Side-chain replacements in a minibinder designed against a bacterial S-adenosylmethionine decarboxylase proenzyme

Target sequence: MTDRSHPPRPAGIVTAAHAQTPPPPPSRGSLSLVLGRHLLVDFTGCAPALLDDLEHVRVSLLEAVRRSGATIITHVFHQFSPQGITGVVVIAESHVAIHTWPEHGYAAVDIFTCSPTIRPEPVQECLREAFAAEQSHVALVERGI

Starting binder sequence: GRKKKITKAEFEAKIQAFLEQKHKEFEKYKGKSKGKHKDFEKKFAEEFDEFLHELLKEYEIVAN

Modelled complex:
């Protein structure tokens, strides 16, 4: 008989960055493909009505993306039935996506970019206020999200 | 080869069609836990990035 007890679980919850996805980072700048990072910004405790307001979500995300330093090419937003929004903002170097889940007070923003100068902080700041979020979290996910 | 031209409106319509296709997938996650939402978000990000890359490889966006 063997004792295979694991260490006691810490109280924390494993983040997306801790999901232990071992993608090798792109090592060359001339891979002929977009060299990208995915910055995930999650918002919890949001006001459900703000997350299901298509115009509000669109205006808020566009403002956040502009303040992050990105050059916007275009954007498309789609509202699902009975609720929830997915939007994309095409930027010069890739895209930003948002998904809202009003029934859970939850929104997720995915910033996929090959530019090291785009920062998630304006997205956190703008959207925390815009969605009345209680919390927000940023995680870096490389290739393969 | 030379890139084909696509107007901004045509480009947006292609994105809209992609999003409408994802509507069917979104319905599978409706009312599910946050963990299931993460699965949808991850798949969406990967697929949209690939879609966008292929589209911009073929097309140059021009004024409407």
């Amino acid at each position: 008989m063997t004792d295979r007890s694991h260490p006691p679980r810490p109280a924390g919850i494993v983040t997306a960055a801790h999901a232990q996805t071992p993608p090798p980072p792109p090592s060359r700048g001339s891979l002929s493909l977009v060299l990208g990072r995915h910055l995930l910004v999650d918002f919890t405790g949001c006001a459900p009505a703000l997350l299901d307001d298509l115009e509000h979500v669109r205006v808020s995300l566009l403002e956040a993306v502009r303040r992050s330093g990105a050059t916007i090419i275009t954007h498309v937003f789609h509202q699902f039935s009975p609720q929830g929004i997915t939007g994309v903002v095409v930027i010069a170097e890739s895209h930003v996506a948002i998904h809202t889940w009003p029934e859970h007070g939850y929104a997720a923003v995915d910033i996929f970019t090959c530019s090291p100068t785009i920062r998630p902080e304006p997205v956190q700041e703008c959207l925390r206020e815009a969605f009345a979020a209680e919390q927000s979290h940023v995680a870096l996910v490389e290739r393969g999200i | 080869g030379r890139k084909k031209k696509i107007t901004k409106a045509e480009f947006e319509a292609k994105i809209q069609a992609f999003l409408e296709q994802k509507h069917k997938e979104f319905e599978k996650y409706k009312g599910k836990s946050k963990g299931k939402h993460k699965d949808f978000e991850k798949k969406f990000a990967e697929e949209f990035d690939e879609f966008l890359h292929e589209l911009l490889k073929e097309y140059e966006i021009v004024a409407n």

All structures and binding outcomes described here come from computation, and none has been measured.

Round 1 introduces E12M/H37Y into the starting binder, the first template, and predicted affinity is lower. In the template, Glu12 on the first helix hydrogen-bonds to target Thr74 and lies against target Val76, while His37 on the second helix meets target Trp101 and His104. The variant cannot be placed reliably, so its contacts are unknown. Methionine lacks the carboxylate that bonds to Thr74, a possible cause, although the bulkier Tyr37 may also contribute. The template is unchanged.

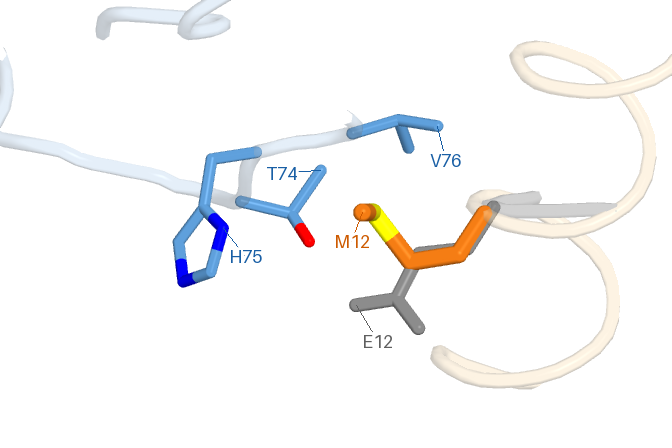
E12M laid onto the template's pose near target Thr74, His75 and Val76, with the old side chain gray, the new one orange and target residues blue. In every panel, a dashed line is a polar contact in that particular model; the text follows the consensus of the predictions, so the two can differ.

Round 2 makes K8E/D49T, which is expected to reduce affinity. Binder Lys8, in the first helix, rests against target Thr74, and binder Asp49, in the second, hydrogen-bonds to target Ser94 and touches His95 and Phe112. Again the model gives no dependable arrangement. Reversing the charge at position 8 or putting a neutral, branched residue at 49 could each disturb the interface, and neither replacement is kept.

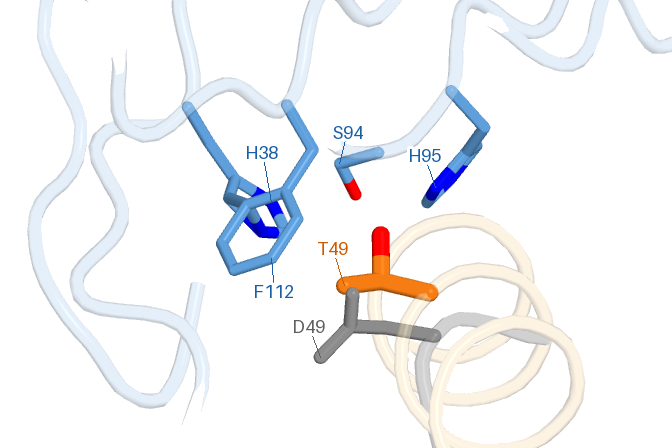
D49T laid onto the template's pose, with target His38, Ser94, His95 and Phe112.

In round 3, H23D/E27Q gives a predicted gain. Asp23, on the first helix, keeps the hydrogen bond to target His78 and the contact with Phe80 that His23 made. Glu27 had no lasting partner, whereas Gln27 hydrogen-bonds to the backbone of target Ser81. An amide can donate a hydrogen bond as well as accept one, which may suit this loop. The binder also shifts: its Lys8 bonds to the backbone of target Ile73, and its Ile15 and Leu19 reach target Val88 and Thr86, while some contacts with target Thr74 and Val76 lapse. The gain belongs to the pair, which becomes the template.

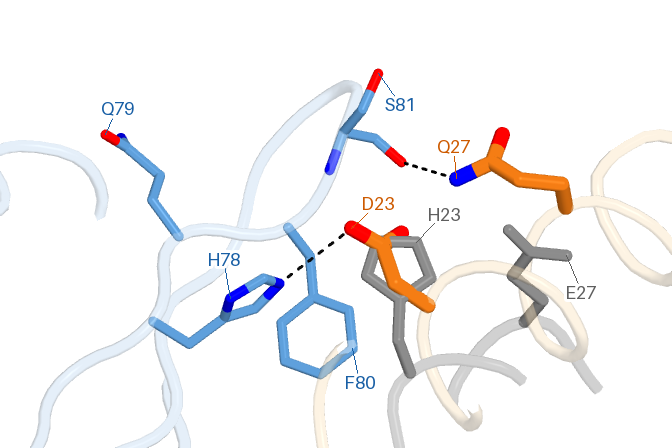
H23D/E27Q beside target His78, Gln79, Phe80 and Ser81.

Round 4 tests K34E/D49E, and the variant is expected to be a stronger binder. In the shifted pose, binder Asp49 only grazes target Phe112. Glutamate, longer by a methylene, lies against that ring and hydrogen-bonds to target His95, although it also nears the like charge of target Asp110. Binder Phe11 loses touch with target Thr74. Position 34 stays clear of the target as either residue, so the added reach at 49 is the likelier explanation. Both replacements are carried forward.

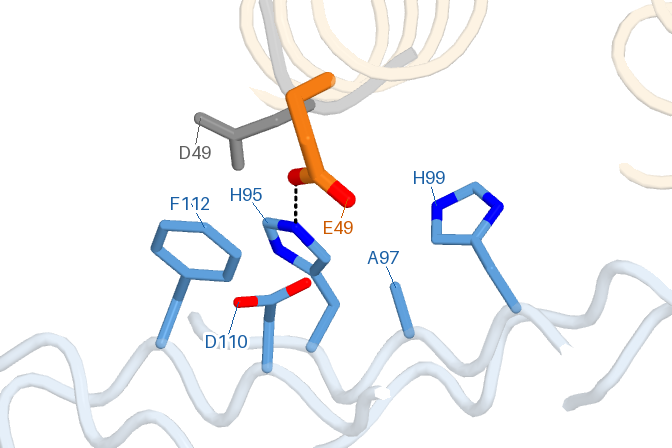
D49E among target His95, Ala97, His99, Asp110 and Phe112.

Round 5 brings Q27S/E49L and a predicted loss. Ser27 no longer reaches target Ser81. Leu49 still covers target Phe112 and removes the charge near Asp110, but it cannot hydrogen-bond to His95. Binder Phe11 regains target Thr74. The lost hydrogen bonds apparently outweigh these benefits, in unknown proportions, and the template stands.

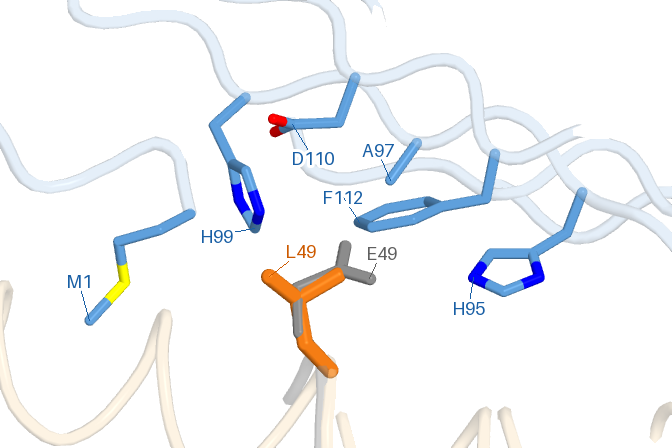
E49L with target His95, Ala97, His99, Asp110 and Phe112.

With D23L/Q27L in round 6, predicted affinity is much lower. In the template, Asp23 hydrogen-bonds to target His78 and touches Phe80, and both Asp23 and Gln27 bond to the backbone of target Ser81. Leucine side chains can form none of these bonds, and the variant has no trustworthy placement. This suggests that the patch needs polar partners despite its phenylalanine. The pair is discarded.

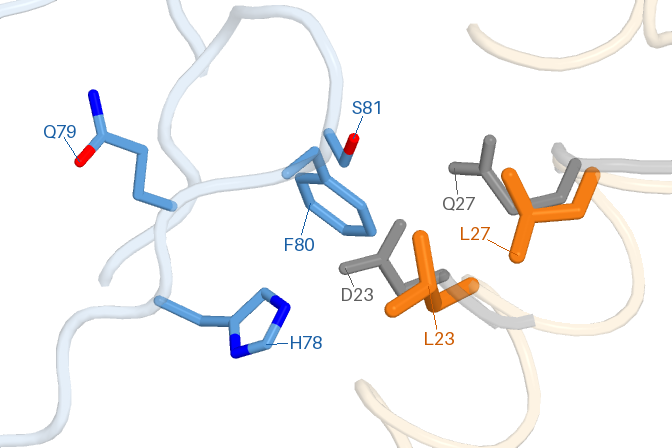
D23L/Q27L laid onto the template's pose, next to target His78, Gln79, Phe80 and Ser81.

Round 7 applies E12P/I15L to the first helix, for a large predicted loss. Pro12 touches target Thr74 but gives up the glutamate's hydrogen bond to it and the contact with Val76. Leu15 keeps target Val76 and loses Val88. Binder Lys8 also parts from target Ile73 and Thr74, which a new contact between binder Phe26 and target Phe80 does not offset. Proline has no backbone amide hydrogen and distorts helices, so it may be loosening this whole end of the interface. The template is retained.

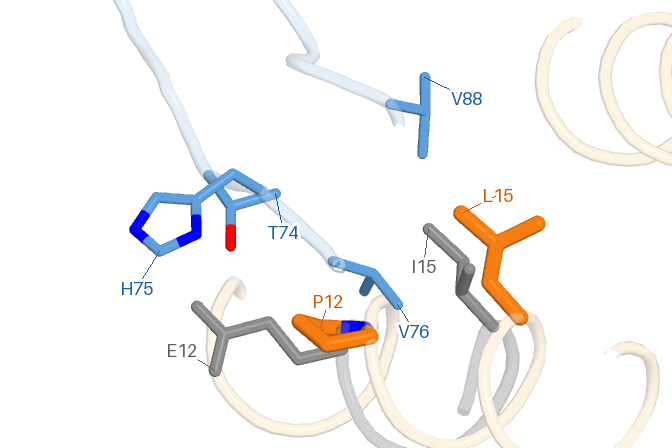
E12P/I15L facing target Thr74, His75, Val76 and Val88.

In round 8, D23H/L52I is expected to reduce affinity sharply. The template's Asp23 bonds to target His78 and Ser81, and its Leu52, on the second helix, touches target Val88. No reliable model of the variant complex emerges. Histidine was accommodated at 23 in the starting design, but it may fit poorly alongside the replacements adopted since; the altered branching at 52 is another candidate. The variant is set aside.

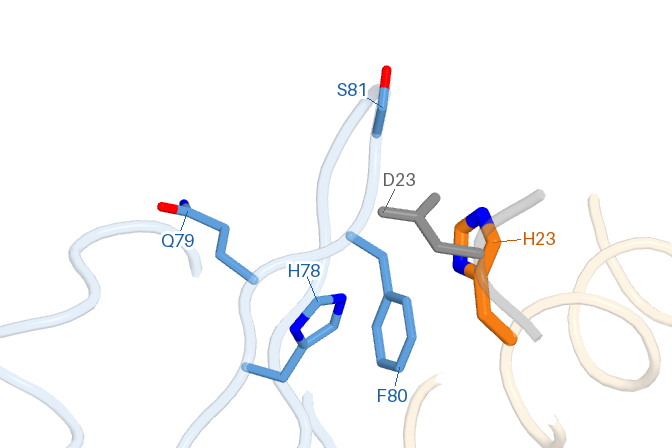
D23H near target His78, Gln79, Phe80 and Ser81.

Round 9 combines Q27S/F48W, and the result is expected to be a weaker binder. Ser27 again loses the bond to target Ser81. On the second helix, Trp48 keeps the phenylalanine's contacts with target Thr86 and Val88 but not His99, and neighboring Glu49 loses its bond to target His95. The larger ring may be displacing this part of the helix. Added binder contacts with target Thr74 and Phe80 do not compensate, and the template stays.

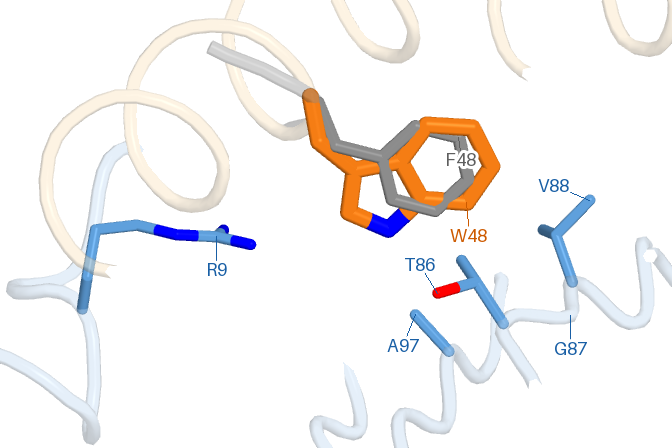
F48W, with the old binder laid onto the new pose, near target Thr86, Gly87, Val88 and Ala97.

Round 10 places A45M/L52I in the second helix and is expected to enhance affinity. Ala45 scarcely reached target His99, whereas the long, flexible Met45 lies against both His99 and Trp101, plausibly filling an empty space. Ile52 keeps the leucine's contact with target Val88 and adds His95. Either may contribute, and both enter the template. Because isoleucine is tolerated here, His23 becomes the likelier source of the loss in round 8.

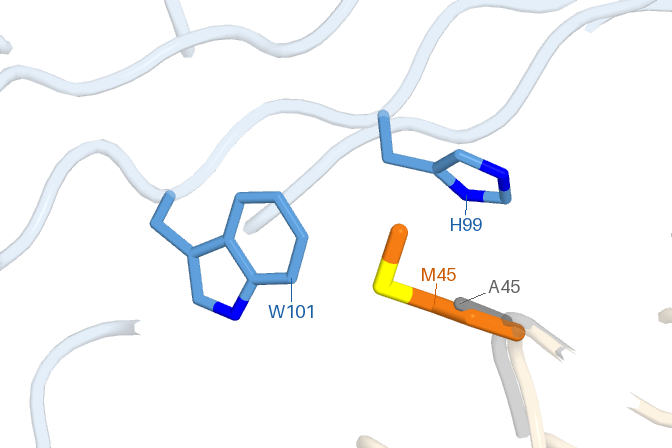
A45M beside target His99 and Trp101.

For I15V/H37K in round 11, predicted affinity is higher. Val15 keeps target Val76 but gives up Val88, and position 37 has no persistent partner before or after. The new contacts arise elsewhere, between binder Phe11 and target Thr74, and between binder Leu56 and Ile61 and target Val90. A smaller residue at 15 may let these neighbors settle closer, but the replaced residues' own contacts do not explain the gain. This variant becomes the template.

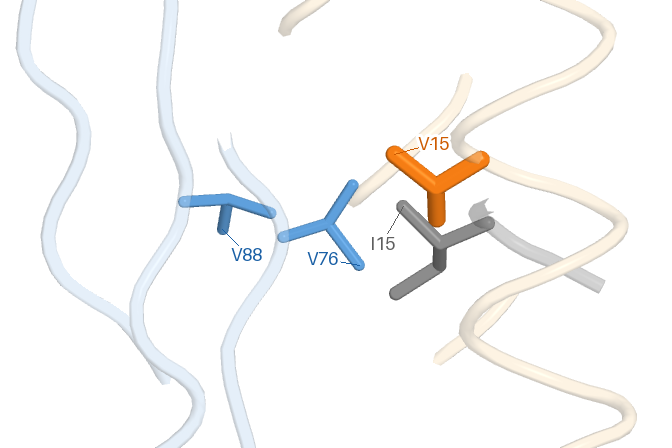
I15V with target Val76 and Val88.

Round 12 tries F26W/E41M and leaves predicted affinity about the same. Phe26, on the first helix, only brushed target Ser81, while Trp26 hydrogen-bonds to its backbone. On the second helix, Met41 removes a negative charge near target Glu103 but finds no regular partner. Binder Leu19 and Lys22 also reach target Phe80. These apparently favorable changes bring no net benefit, and the template is kept.

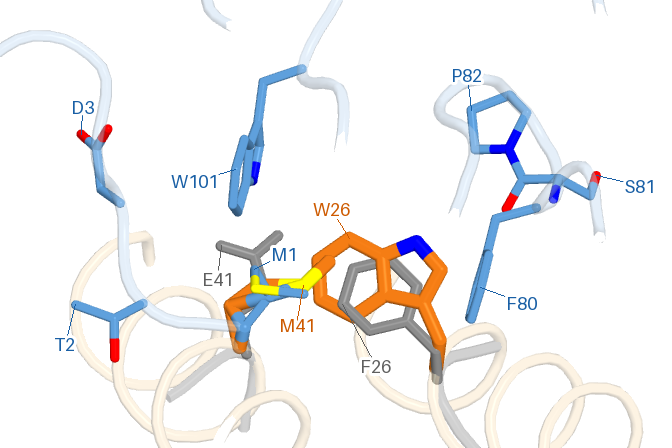
F26W/E41M with target Phe80, Ser81, Pro82 and Trp101.

Round 13 introduces K42W/L56Y into the second helix, with a predicted loss. Lys42 lay against target Ile13, whereas Trp42 makes only glancing contact with target Arg9. Tyr56 keeps the leucine's contacts with target Val90 and His95 and adds a hydrogen bond to the backbone of Ser94. Losing Ile13, or the bulk of the new rings, may cost more than that bond returns. Neither replacement is adopted.

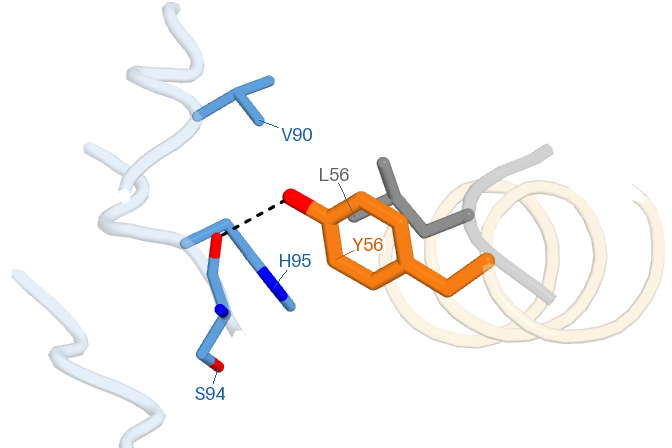
L56Y against target Val90, Ser94 and His95.

In round 14, F26L/F44H produces no appreciable change in predicted affinity. Leu26 trades a faint contact with target Ser81 for one with Phe80. On the second helix, Phe44 touched target Phe80, Thr86 and His99; His44 keeps Phe80, hydrogen-bonds to Thr86 and loses His99. Binder Lys22, Glu41 and Phe48 pick up target Phe80, Trp101 and Gly87, respectively. The exchanges seem to balance, and the template is unchanged.

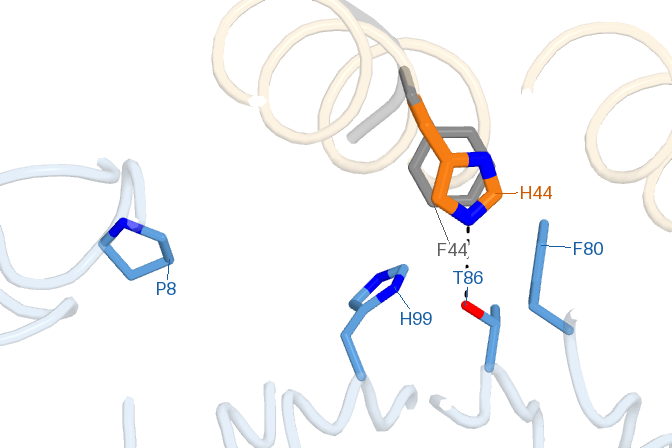
F44H near target Pro8, Phe80, Thr86 and His99.

Round 15 pairs E41M/F44L, and the variant is expected to bind about as well as the template. Met41 now rests against target Trp101, replacing the charge near Glu103, while the smaller Leu44 keeps target Phe80 but loses Thr86 and His99. Binder Leu19 and Lys22 gain target Phe80, and binder Glu34 bonds to target His104. Position 44 appears tolerant, at least when other contacts compensate. The pair is not carried forward.

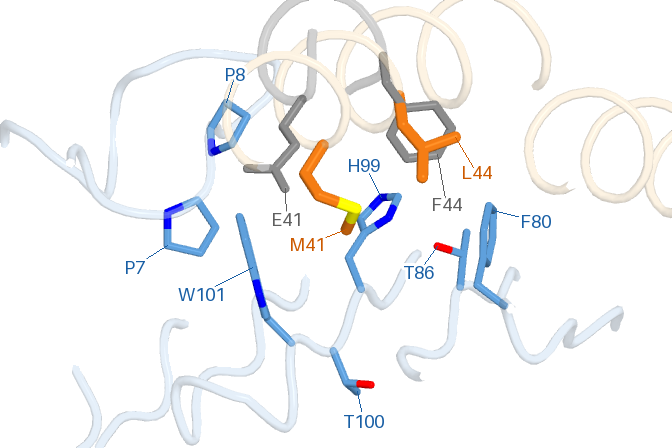
E41M/F44L with target Phe80, Thr86, His99 and Trp101.

With K8Y/I61M in round 16, predicted affinity is essentially level. Tyr8 preserves the lysine's contacts with target Ile73 and Thr74, without the hydrogen bond to the Ile73 backbone. Ile61, in a strand near the binder's C terminus, lay against target Ile73 and Val90, whereas Met61 just skims Ile73 and Thr74. The broad tyrosine ring may make up for what is lost, but the contacts do not establish this. The template remains.

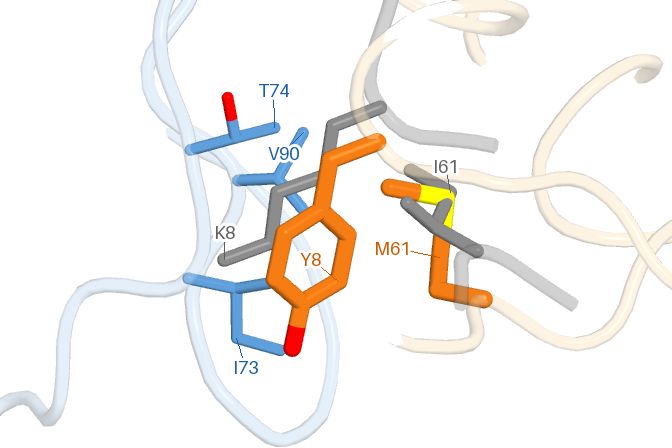
K8Y/I61M beside target Ile73, Thr74 and Val90.

Round 17 makes E41S/F48Y, which is expected to be a much weaker binder. Ser41 removes the charge near target Glu103 and hardly reaches Trp101. Tyr48 keeps target Thr86 and His99, but exchanges nonpolar contact with Val88 for hydrogen bonds to the backbone of Gly87 and Val88. The binder shifts, its Leu19 gaining target Phe80 and its Glu49 leaving target Phe112. Since variants lacking Glu41 held level earlier, the likelier cause is a hydroxyl forced against the target's strand, although serine's role is not isolated. Both replacements are dropped.

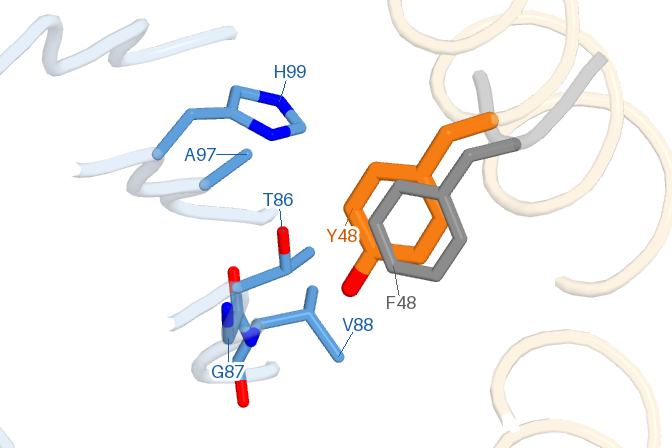
F48Y with target Thr86, Gly87, Val88, Ala97 and His99.

In round 18, K38M/E41M is expected to leave affinity about where it was. Binder Lys38 had no sustained contact, and both new methionines only brush target Trp101, while binder Lys22 gains target Phe80. Met41 has now accompanied an unchanged outcome with several different partners, which suggests that the charge near target Glu103 costs little. The template is retained.

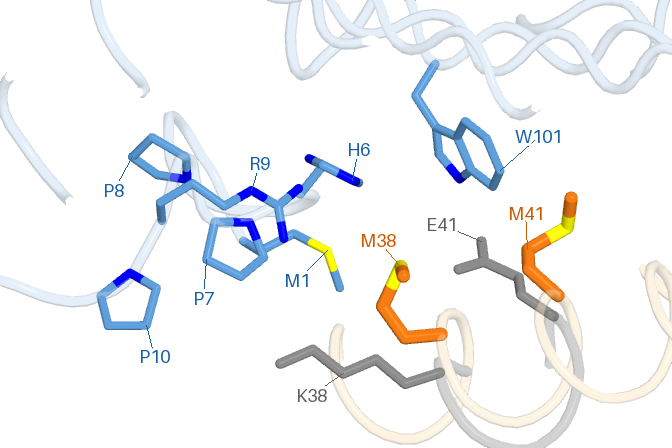
K38M/E41M near target Pro8, Arg9, Pro10 and Trp101.

Round 19 tests E12Q/I61N, and predicted affinity is lower. Gln12 reproduces the glutamate's hydrogen bond to target Thr74 and its contact with Val76. The polar Asn61, however, loses the hydrophobic contacts with target Ile73 and Val90, and the binder shifts so that its Tyr59 meets Ile73. Position 61 is the more probable cause, though removing the charge at 12 could also matter. The variant is not kept.

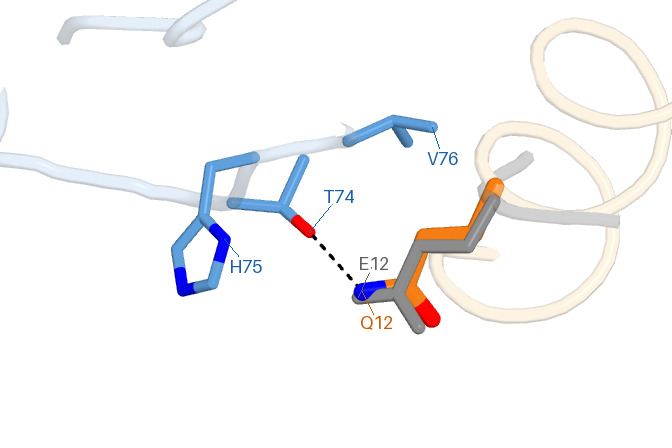
E12Q beside target Thr74, His75 and Val76.

The best design overall is the template from round 11, carrying I15V/H23D/E27Q/K34E/H37K/A45M/D49E/L52I. Its predicted affinity is much higher than that of the starting binder, and its interface is modelled with confidence.

Final binder sequence: GRKKKITKAEFEAKVQAFLEQKDKEFQKYKGKSEGKKKDFEKKFMEEFEEFIHELLKEYEIVAN

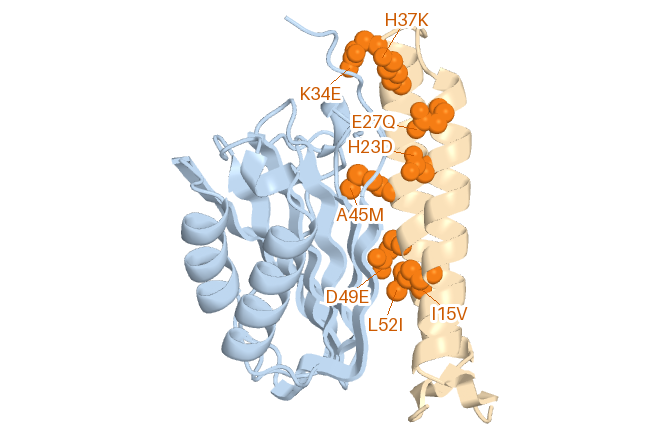
The whole final complex, with the target pale blue, the binder pale orange and side chains that differ from the start as orange spheres.

For this target, the predictions favor a hydrophobic center bordered by polar side chains long enough to reach their partners, although every inference rests on paired replacements. On the binder's first helix, they favor Asp23 and Gln27 for hydrogen bonds to target His78 and the Ser81 backbone, a hydrogen-bonding residue at 12 for target Thr74, and a small branched residue at 15 over target Val76. Binder Phe11, Gln16 and Leu19 also line this face but were never varied. On the second helix, they favor phenylalanine at 48 against target Thr86, Val88 and His99, a long nonpolar residue at 45 for target His99 and Trp101 and nearby Pro10 and Val14, and glutamate at 49 for target His95 and Phe112. Aliphatic residues at binder positions 52, 56 and 61 cover target Val88, Val90 and Ile73.

Binder positions 8, 26, 38, 41 and 44 accept some substitutes with no predicted benefit. The predictions disfavor proline at 12, leucine or a return to histidine at 23, serine or leucine at 27, tryptophan or tyrosine at 48, threonine or leucine at 49, large rings at 42 and 56 together, and asparagine at 61. An added hydrogen bond is not sufficient in itself, particularly where it displaces a well-fitted nonpolar contact.